# Reading an antibody interface on a putative bacterial endonuclease

A tryptophan stands out in the hydrophobic loop near the C-terminus of the target, a putative bacterial endonuclease. The binder is an antibody Fv. Every structure and outcome here comes from computation, and none is measured.

Target: MKKSNVYLLTNKYNTVIYVGVTTDLVRRIYEHKTGVFRGFSYRYNCTKLVYYEEYSNMDMAIEREKQIKAGNRRRKEYLIRSTNPEWVDLAKEWLFPYV

Starting design: VH: EVQLVESGGGLVQPGGSLRLSCAASGFTFSSYHMVWVRQAPGKGLEWVAFILAKPITTYYADTMKGRFTISRDNSKNTLYLQMNSLRAEDTAVYYCTRFYKSDGYPEVWGQGTLVTVSS VL: DIQMTQSPSSLSASVGDRVTITCSASSSIKHLYWYQQKPGKSPKPWIYRVSNLLSGVPSRFSGSGSGTDFTLTISSLQPEDFATYYCQHQHFVEATFGQGTKVEIK

Predicted structure:
Amino acid sequence: MKKSNVYLLTNKYNTVIYVGVTTDLVRRIYEHKTGVFRGFSYRYNCTKLVYYEEYSNMDMAIEREKQIKAGNRRRKEYLIRSTNPEWVDLAKEWLFPYV
Amino acid sequence: EVQLVESGGGLVQPGGSLRLSCAASGFTFSSYHMVWVRQAPGKGLEWVAFILAKPITTYYADTMKGRFTISRDNSKNTLYLQMNSLRAEDTAVYYCTRFYKSDGYPEVWGQGTLVTVSS
Amino acid sequence: DIQMTQSPSSLSASVGDRVTITCSASSSIKHLYWYQQKPGKSPKPWIYRVSNLLSGVPSRFSGSGSGTDFTLTISSLQPEDFATYYCQHQHFVEATFGQGTKVEIK
Repeated sequence: MKKSNVYLLTNKYNTVIYVGVTTDLVRRIYEHKTGVFRGFSYRYNCTKLVYYEEYSNMDMAIEREKQIKAGNRRRKEYLIRSTNPEWVDLAKEWLFPYV
Repeated sequence: EVQLVESGGGLVQPGGSLRLSCAASGFTFSSYHMVWVRQAPGKGLEWVAFILAKPITTYYADTMKGRFTISRDNSKNTLYLQMNSLRAEDTAVYYCTRFYKSDGYPEVWGQGTLVTVSS
Repeated sequence: DIQMTQSPSSLSASVGDRVTITCSASSSIKHLYWYQQKPGKSPKPWIYRVSNLLSGVPSRFSGSGSGTDFTLTISSLQPEDFATYYCQHQHFVEATFGQGTKVEIK
């Protein structure tokens, strides 16, 4: 059974937070980091993975995504700080540099 | 000295199963992504499967999807390939490779282990 | 999906000859890798990122190209260079190899 994720990206300066959902987190983060998507996260250089949650099905992940998006920035920061107080890139060891 | 040593190859009937192992030494295994590549006798190279260093996800070539499972035990410095529902076209030498994450290619190769699927 | 096509599939050459092998991609790629494989042995990385020779690779080898067309050149073929050469492109986790070019002694 494939797992689904809700994830939070931010830019280098931690000033913009993007909320997303996917069935393939590693590939999705690779796509964000390599500029495949030309939407909101691309326009604001949101490529640093700072938080994610795992679910057994996509419907649960979508509902959680909606819940997080409805919250203010302070709620998003609280989630990030709960597991990643230093706001490090959680995908730093996942992906090879695209060069 | 970096080494990758494959084992577990052999003769198996169509529809059978086989588990390949790759023993790694001379480097911090848990820091490297790992790959299986195969080569049918007299033929070219074909990517089979990829696993991240932290084994949170795995990837497979379309022709192997659902039949093969890549896994690793970082505490034993060992990579595995579980092969189920084997077909004659799976006959090949199977290579364990270390993925060079900064440039993104299979950089270190084992000597390979032969799998023969035949009646 | 990107296809990698090597040309020629095989060639015969004499010691001292200049040999050129081509690799064509079905669409533009940034990085290409070359491997040397001798019979009964595993492939060896030979050239990385188009033109960079790996350690121990003789200086008679060179790589060049960009976009869709890439070459491996041996300026003066030696007896130990008779092997099969593969090009390879990497996209994310997927490795795609050319079909190989066998270099044989004439």

Numbering is sequential along each chain. Binder residues are marked heavy-chain or light-chain, and unmarked residues belong to the target.

## 1. Heavy-chain I56P and K101R

Heavy-chain Ile56 rests against Val26 and Trp94, while heavy-chain Lys101 grazes Pro97. The predicted binding call is an improvement, and this mutant becomes the working design.

The pose shifts. The new proline has no steady contact, but neighboring heavy-chain Pro55 takes over Val26 and Trp94. The arginine brushes Leu95 through Tyr98. Either substitution could be responsible.

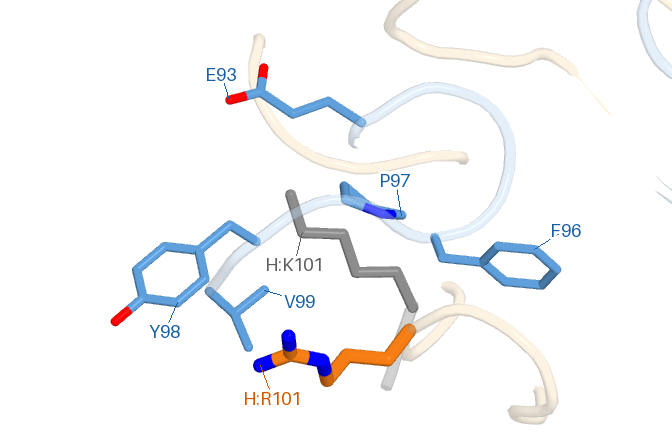
Heavy-chain K101R near Phe96, Pro97 and Tyr98, with the old side chain gray, the new one orange and target residues blue. Only one of the repeated predictions is pictured each time, with dashes for its possible hydrogen bonds; a bond that most other predictions lack is treated as absent in the text.

## 2. Heavy-chain T57V, R101S and P106A

Heavy-chain Thr57 lies against Val26, heavy-chain Arg101 skims Leu95 through Tyr98, and heavy-chain Pro106 has no stable contact. With these substitutions, engagement will likely be preserved, and the working design stays.

Valine, similar in shape to threonine, keeps Val26. Serine still grazes Leu95 and Phe96, and alanine touches nothing steadily, so little appears to be lost.

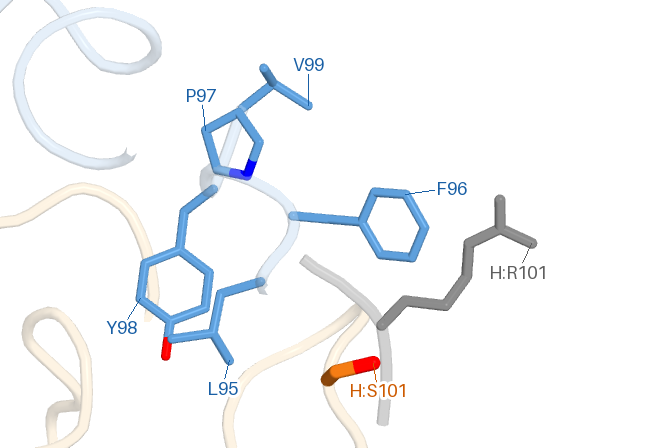
Heavy-chain R101S beside Leu95 through Val99.

## 3. Heavy-chain P55G and Y100W

Heavy-chain Pro55 covers Val26 and Trp94, whereas heavy-chain Tyr100 makes no lasting contact. Placed in the working design, the pair shifts predicted binding unfavorably.

Neither new residue engages the target, and heavy-chain Lys54 loses its salt bridge to Glu93. Glycine probably removes both nonpolar surface and CDR-H2 rigidity, though the tryptophan may contribute.

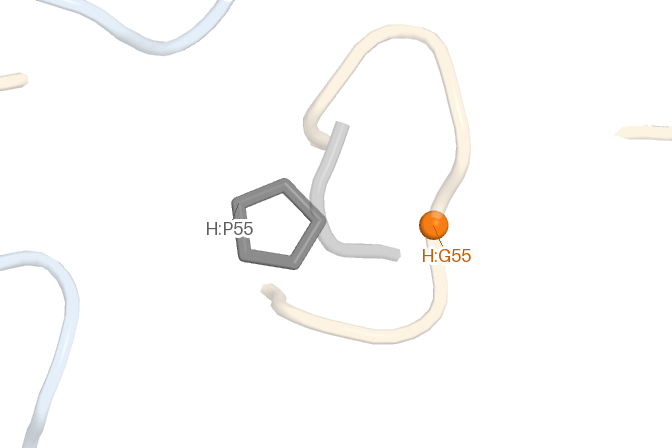
Heavy-chain P55G, with the old binder laid onto the new pose and no target residue close enough to draw.

## 4. Heavy-chain H33F and S102I

Heavy-chain His33 hydrogen-bonds to the Trp94 backbone and contacts Leu95. Heavy-chain Ser102 just reaches Phe96. The mutant is a far weaker predicted hit than the working design.

Phenylalanine meets Phe96 but cannot make the hydrogen bond, and isoleucine only brushes Pro97 and Tyr98. Heavy-chain Pro55 loses Val26, and light-chain Phe92 loses Leu95. The exposed target backbone may need a polar partner in this pose.

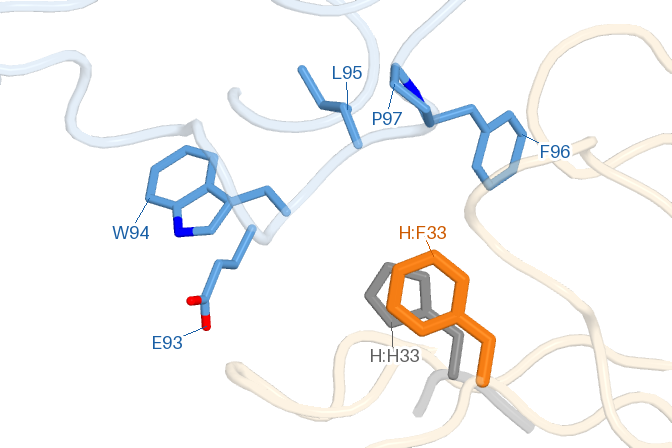
Heavy-chain H33F beside Trp94, Leu95 and Phe96.

## 5. Heavy-chain Y59M and light-chain F92Y

Heavy-chain Tyr59 leans on Asp24 and hydrogen-bonds to it. Light-chain Phe92 nestles among Val26, Arg27, Tyr30 and Leu95, with a backbone hydrogen bond to Tyr30. Following these substitutions, the binder is expected to bind much more weakly.

The mutant cannot be placed reliably, so its contacts are unknown. Methionine lacks the hydroxyl that Asp24 accepts, while tyrosine adds one to a largely nonpolar patch. Either could be costly.

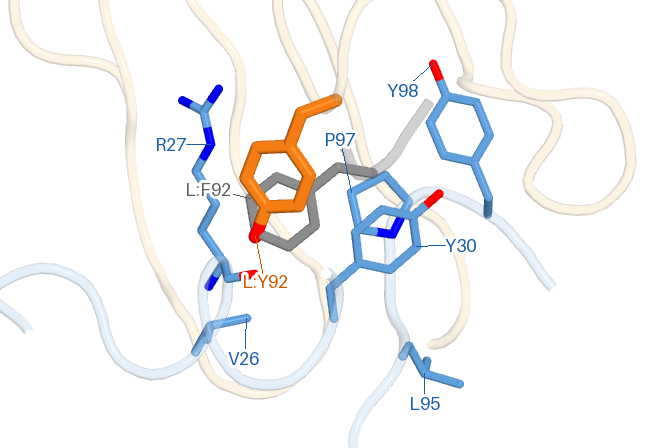
Light-chain F92Y near Val26, Arg27, Tyr30 and Leu95.

## 6. Heavy-chain H33N and light-chain H91Y

Heavy-chain His33 still holds the Trp94 backbone and touches Leu95, while light-chain His91 only grazes Tyr30. The pair is predicted to benefit binding and joins the working design.

In a shifted pose, asparagine hydrogen-bonds to the Leu95 backbone, and tyrosine contacts and hydrogen-bonds to Glu31. Heavy-chain Lys54 trades its Glu93 salt bridge for Leu95 contacts, and heavy-chain Phe99 gains Pro97. Well-placed hydrogen-bond donors on both loop and helix plausibly explain the gain.

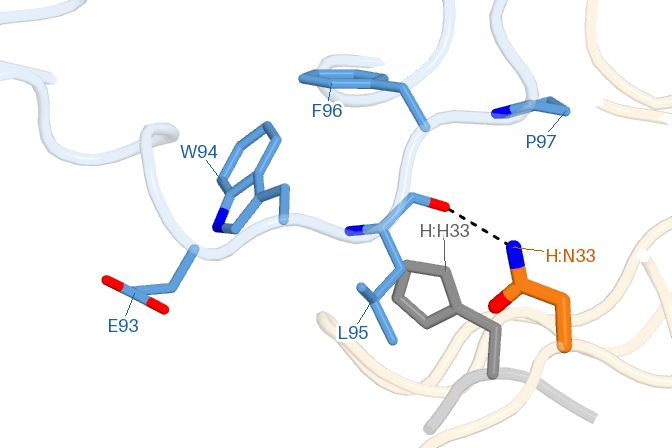
Heavy-chain H33N beside Trp94, Leu95 and Phe96.

## 7. Heavy-chain A53N and light-chain H31K

Heavy-chain Ala53 lightly touches Leu95, and light-chain His31 sits against Val99. The computed call is weakened binding relative to the working design.

Asparagine adds no contact, lysine only skims Val99, and heavy-chain Gly104 loses its backbone hydrogen bond to Tyr98. A flexible, charged side chain may cover valine less well than a ring does.

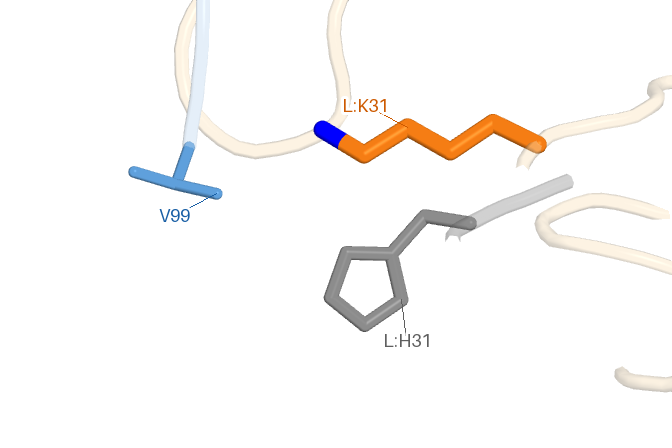
Light-chain H31K next to Val99.

## 8. Heavy-chain D103L and light-chain Y91F

Heavy-chain Asp103 brushes Tyr98 and Val99, and light-chain Tyr91 hydrogen-bonds to Glu31. If the binder takes on both substitutions, engagement will likely be about the same, so neither is kept.

Leucine finds no steady partner, and phenylalanine leaves Glu31 for Tyr30 and Val36. Heavy-chain Arg101 gains hydrogen bonds to the Phe96 and Tyr98 backbones, while heavy-chain Gly104 loses its bond to Tyr98. Gains and losses seem to cancel.

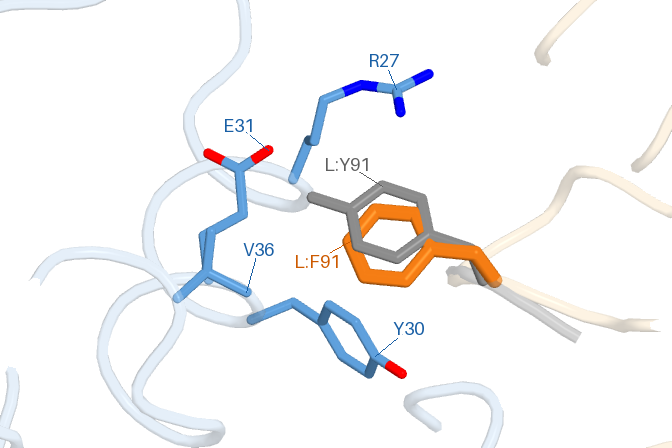
Light-chain Y91F among Tyr30, Glu31 and Val36.

## 9. Heavy-chain D103Y and P106L, light-chain I29V

Heavy-chain Asp103 skims Tyr98 and Val99. Heavy-chain Pro106 and light-chain Ile29 have no steady contacts. Together, the substitutions shift modelled binding favorably and enter the working design.

The tyrosine just reaches Tyr98, and the other two remain unengaged. Heavy-chain Arg101 again bonds to the Phe96 and Tyr98 backbones as heavy-chain Gly104 lets go. Making this exchange while light-chain Tyr91 remains may be the advantage, but no substitution is isolated.

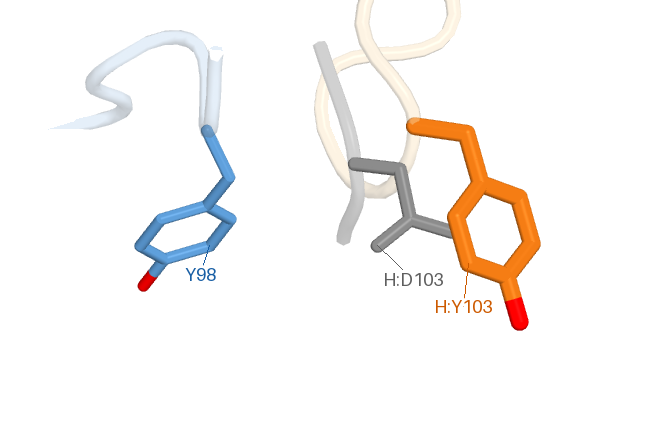
Heavy-chain D103Y next to Tyr98.

## 10. Light-chain Y33F and F92G

Light-chain Tyr33 grazes Val99, while light-chain Phe92 contacts Val26, Arg27, Tyr30 and Pro97. This mutant is a weaker predicted hit than the working design.

The new phenylalanine has no steady contact, and glycine only brushes Pro97 and Tyr98. Light-chain Tyr91 loses its bond to Glu31, and light-chain Glu94 its salt bridge to Arg27. Removing the ring probably loosens CDR-L3 from the helix.

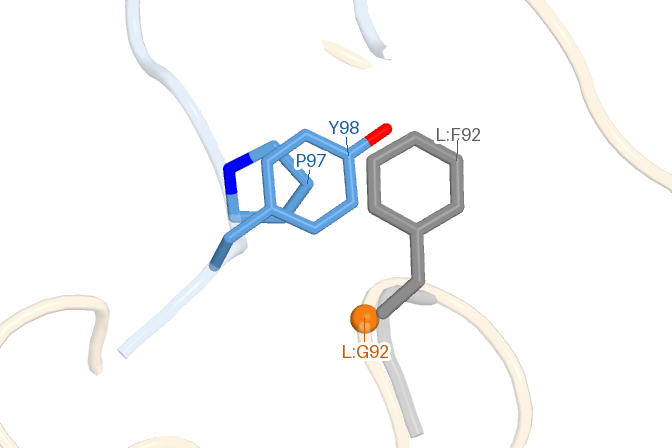
Light-chain F92G near Pro97 and Tyr98, with the old binder laid onto the new pose.

## 11. Heavy-chain G104F and light-chain E94N

Heavy-chain Gly104 lightly touches Tyr98 and Val99, and light-chain Glu94 forms a salt bridge with Arg27. Following the substitutions, predicted binding is stronger, and the mutant becomes the working design.

The pose shifts, with phenylalanine settling among Tyr30, Leu95, Phe96 and Pro97. Heavy-chain Phe50, Leu52 and Phe99 close around Leu95, whose backbone bonds to heavy-chain Asn33 and Lys54 disappear. The new asparagine only grazes Arg27. Hydrophobic burial likely outweighs the lost polar contacts.

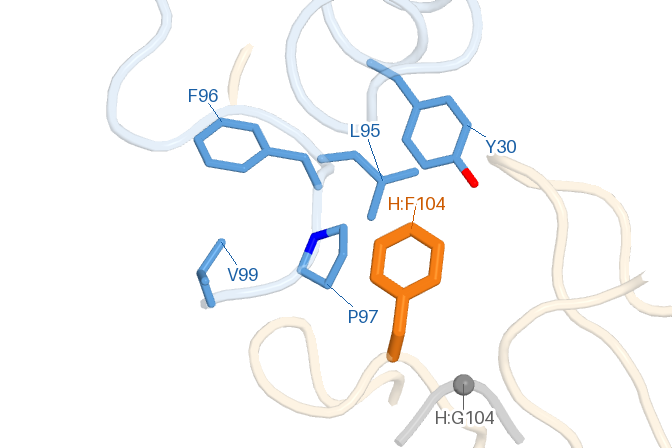
Heavy-chain G104F among Tyr30, Leu95, Phe96 and Pro97.

## 12. Heavy-chain L52E and light-chain N94Y

Heavy-chain Leu52 presses against Leu95, and light-chain Asn94 skims Arg27. The pair is predicted to be highly detrimental to binding.

No dependable pose emerges. A carboxylate in the greasy pocket around Leu95 is a plausible cause, although the bulky tyrosine could also interfere.

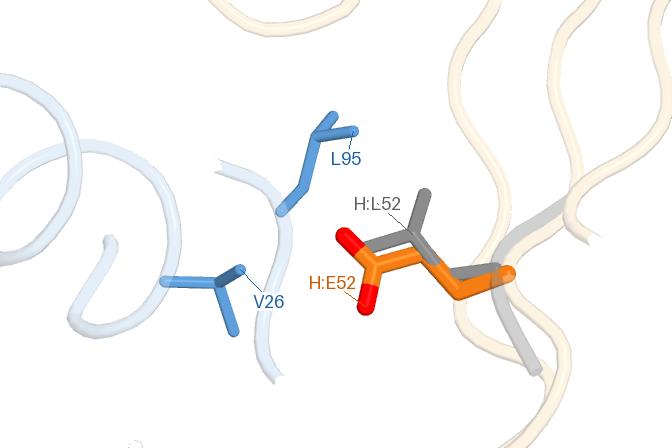
Heavy-chain L52E near Val26 and Leu95, with the mutant laid onto the earlier design's pose.

## 13. Heavy-chain F104L and light-chain Y91Q

Heavy-chain Phe104 spans Tyr30 and Leu95 through Pro97. Light-chain Tyr91 contacts Tyr30 and hydrogen-bonds to Glu31. The predicted call is greatly weakened binding.

The pose moves, leucine reaches only Pro97 and Tyr98, and glutamine has no steady partner. Leu95 slips from heavy-chain Phe50 and Phe99 and regains its earlier backbone bonds. Broad rings seem better suited to this surface.

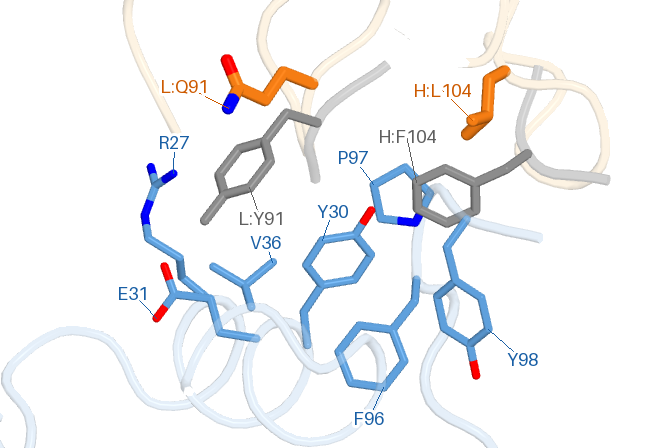
Heavy-chain F104L and light-chain Y91Q near Tyr30, Glu31, Pro97 and Tyr98.

## 14. Heavy-chain F99Y and S102T

Heavy-chain Phe99 lies against Leu95, and heavy-chain Ser102 shares a backbone hydrogen bond with Tyr98. With these substitutions, engagement will likely be severely impaired.

Tyrosine has no stable contact, and threonine merely grazes Pro97. Heavy-chain Phe50 and Leu52 also lose Leu95. The hydroxyl may disturb the pocket, or threonine's branching may distort CDR-H3.

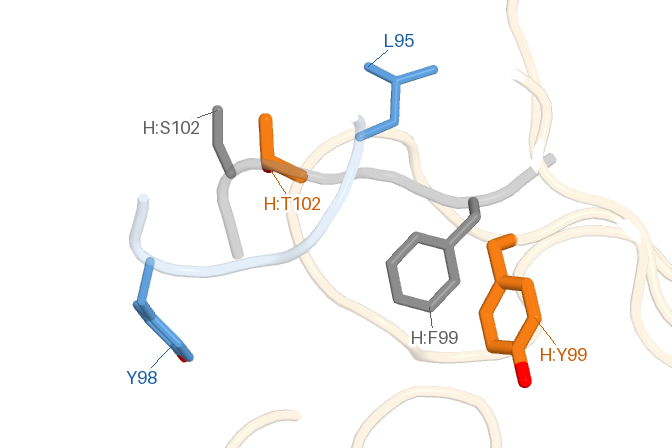
Heavy-chain S102T and F99Y near Leu95 and Tyr98.

## 15. Heavy-chain K54L, Y59W and F99N

Heavy-chain Lys54 again has a salt bridge to Glu93 in the working design. Heavy-chain Tyr59 bonds to Asp24, and heavy-chain Phe99 contacts Leu95. The three substitutions shift predicted binding very unfavorably.

In a changed pose, leucine contacts Glu93 and Leu95 but offers no charge. Tryptophan keeps a hydrogen bond to Asp24, while asparagine only brushes Pro97. Heavy-chain Phe50 and Leu52 again lose Leu95, suggesting that the pocket tolerates polarity poorly.

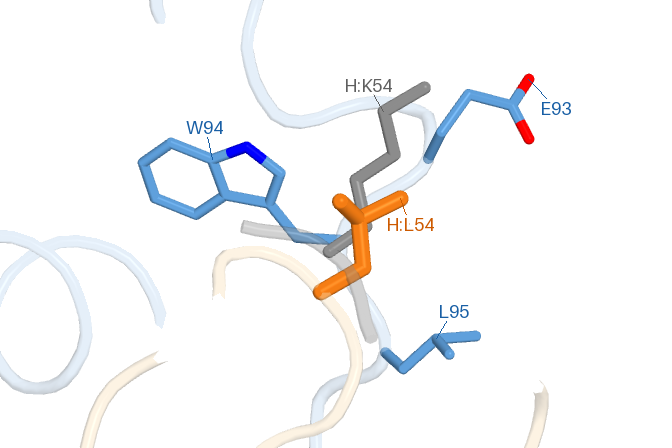
Heavy-chain K54L beside Glu93, Trp94 and Leu95.

## 16. Heavy-chain Y59H and S102R

Heavy-chain Tyr59 bonds to Asp24, and heavy-chain Ser102 to the Tyr98 backbone. The mutant is a much weaker predicted hit than the working design.

Neither replacement holds a steady contact. Histidine may be too short to reach Asp24, and arginine too bulky for close backbone pairing.

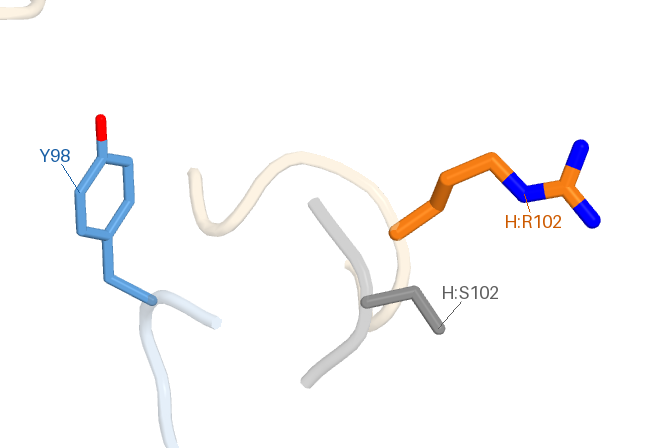
Heavy-chain S102R near Tyr98.

## What the target wants

Mutant 11 is the best design, with a confidently modelled interface and far better predicted binding than the start. It carries heavy-chain H33N, I56P, K101R, D103Y, G104F and P106L, plus light-chain I29V, H91Y and E94N.

Final design: VH: EVQLVESGGGLVQPGGSLRLSCAASGFTFSSYNMVWVRQAPGKGLEWVAFILAKPPTTYYADTMKGRFTISRDNSKNTLYLQMNSLRAEDTAVYYCTRFYRSYFYLEVWGQGTLVTVSS VL: DIQMTQSPSSLSASVGDRVTITCSASSSVKHLYWYQQKPGKSPKPWIYRVSNLLSGVPSRFSGSGSGTDFTLTISSLQPEDFATYYCQHQYFVNATFGQGTKVEIK

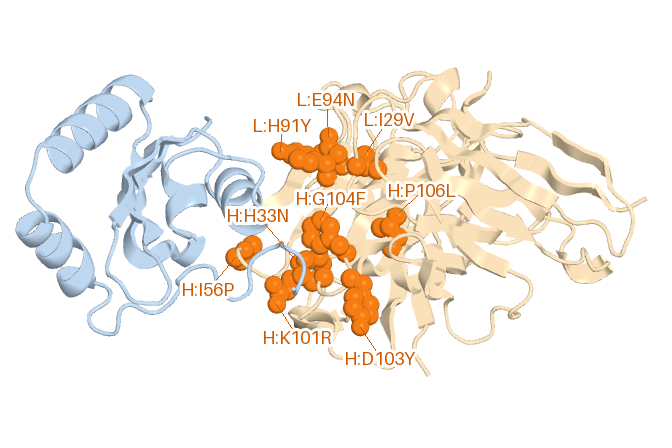
The final complex, with the target pale blue, the binder pale orange and side chains that differ from the start as orange spheres.

The predictions favor a nonpolar pocket for Leu95, built from heavy-chain Phe50, Leu52, Phe99 and Phe104. They favor rings against the helix, with heavy-chain Phe104 and light-chain Phe92 bridging Tyr30 and Leu95, and heavy-chain Pro55 covering Val26 and Trp94.

Around this core, the preferred design meets acidic residues with donors: heavy-chain Tyr59 for Asp24, light-chain Tyr91 for Glu31 and heavy-chain Lys54 for Glu93. Heavy-chain Arg101 bonds to the Trp94 backbone, and the small heavy-chain Ser102 pairs with that of Tyr98.

The predictions disfavor polar or charged groups in the Leu95 pocket, loss of the contacting rings, and larger residues at heavy-chain position 102. Because every mutant combines substitutions, these preferences remain inferences.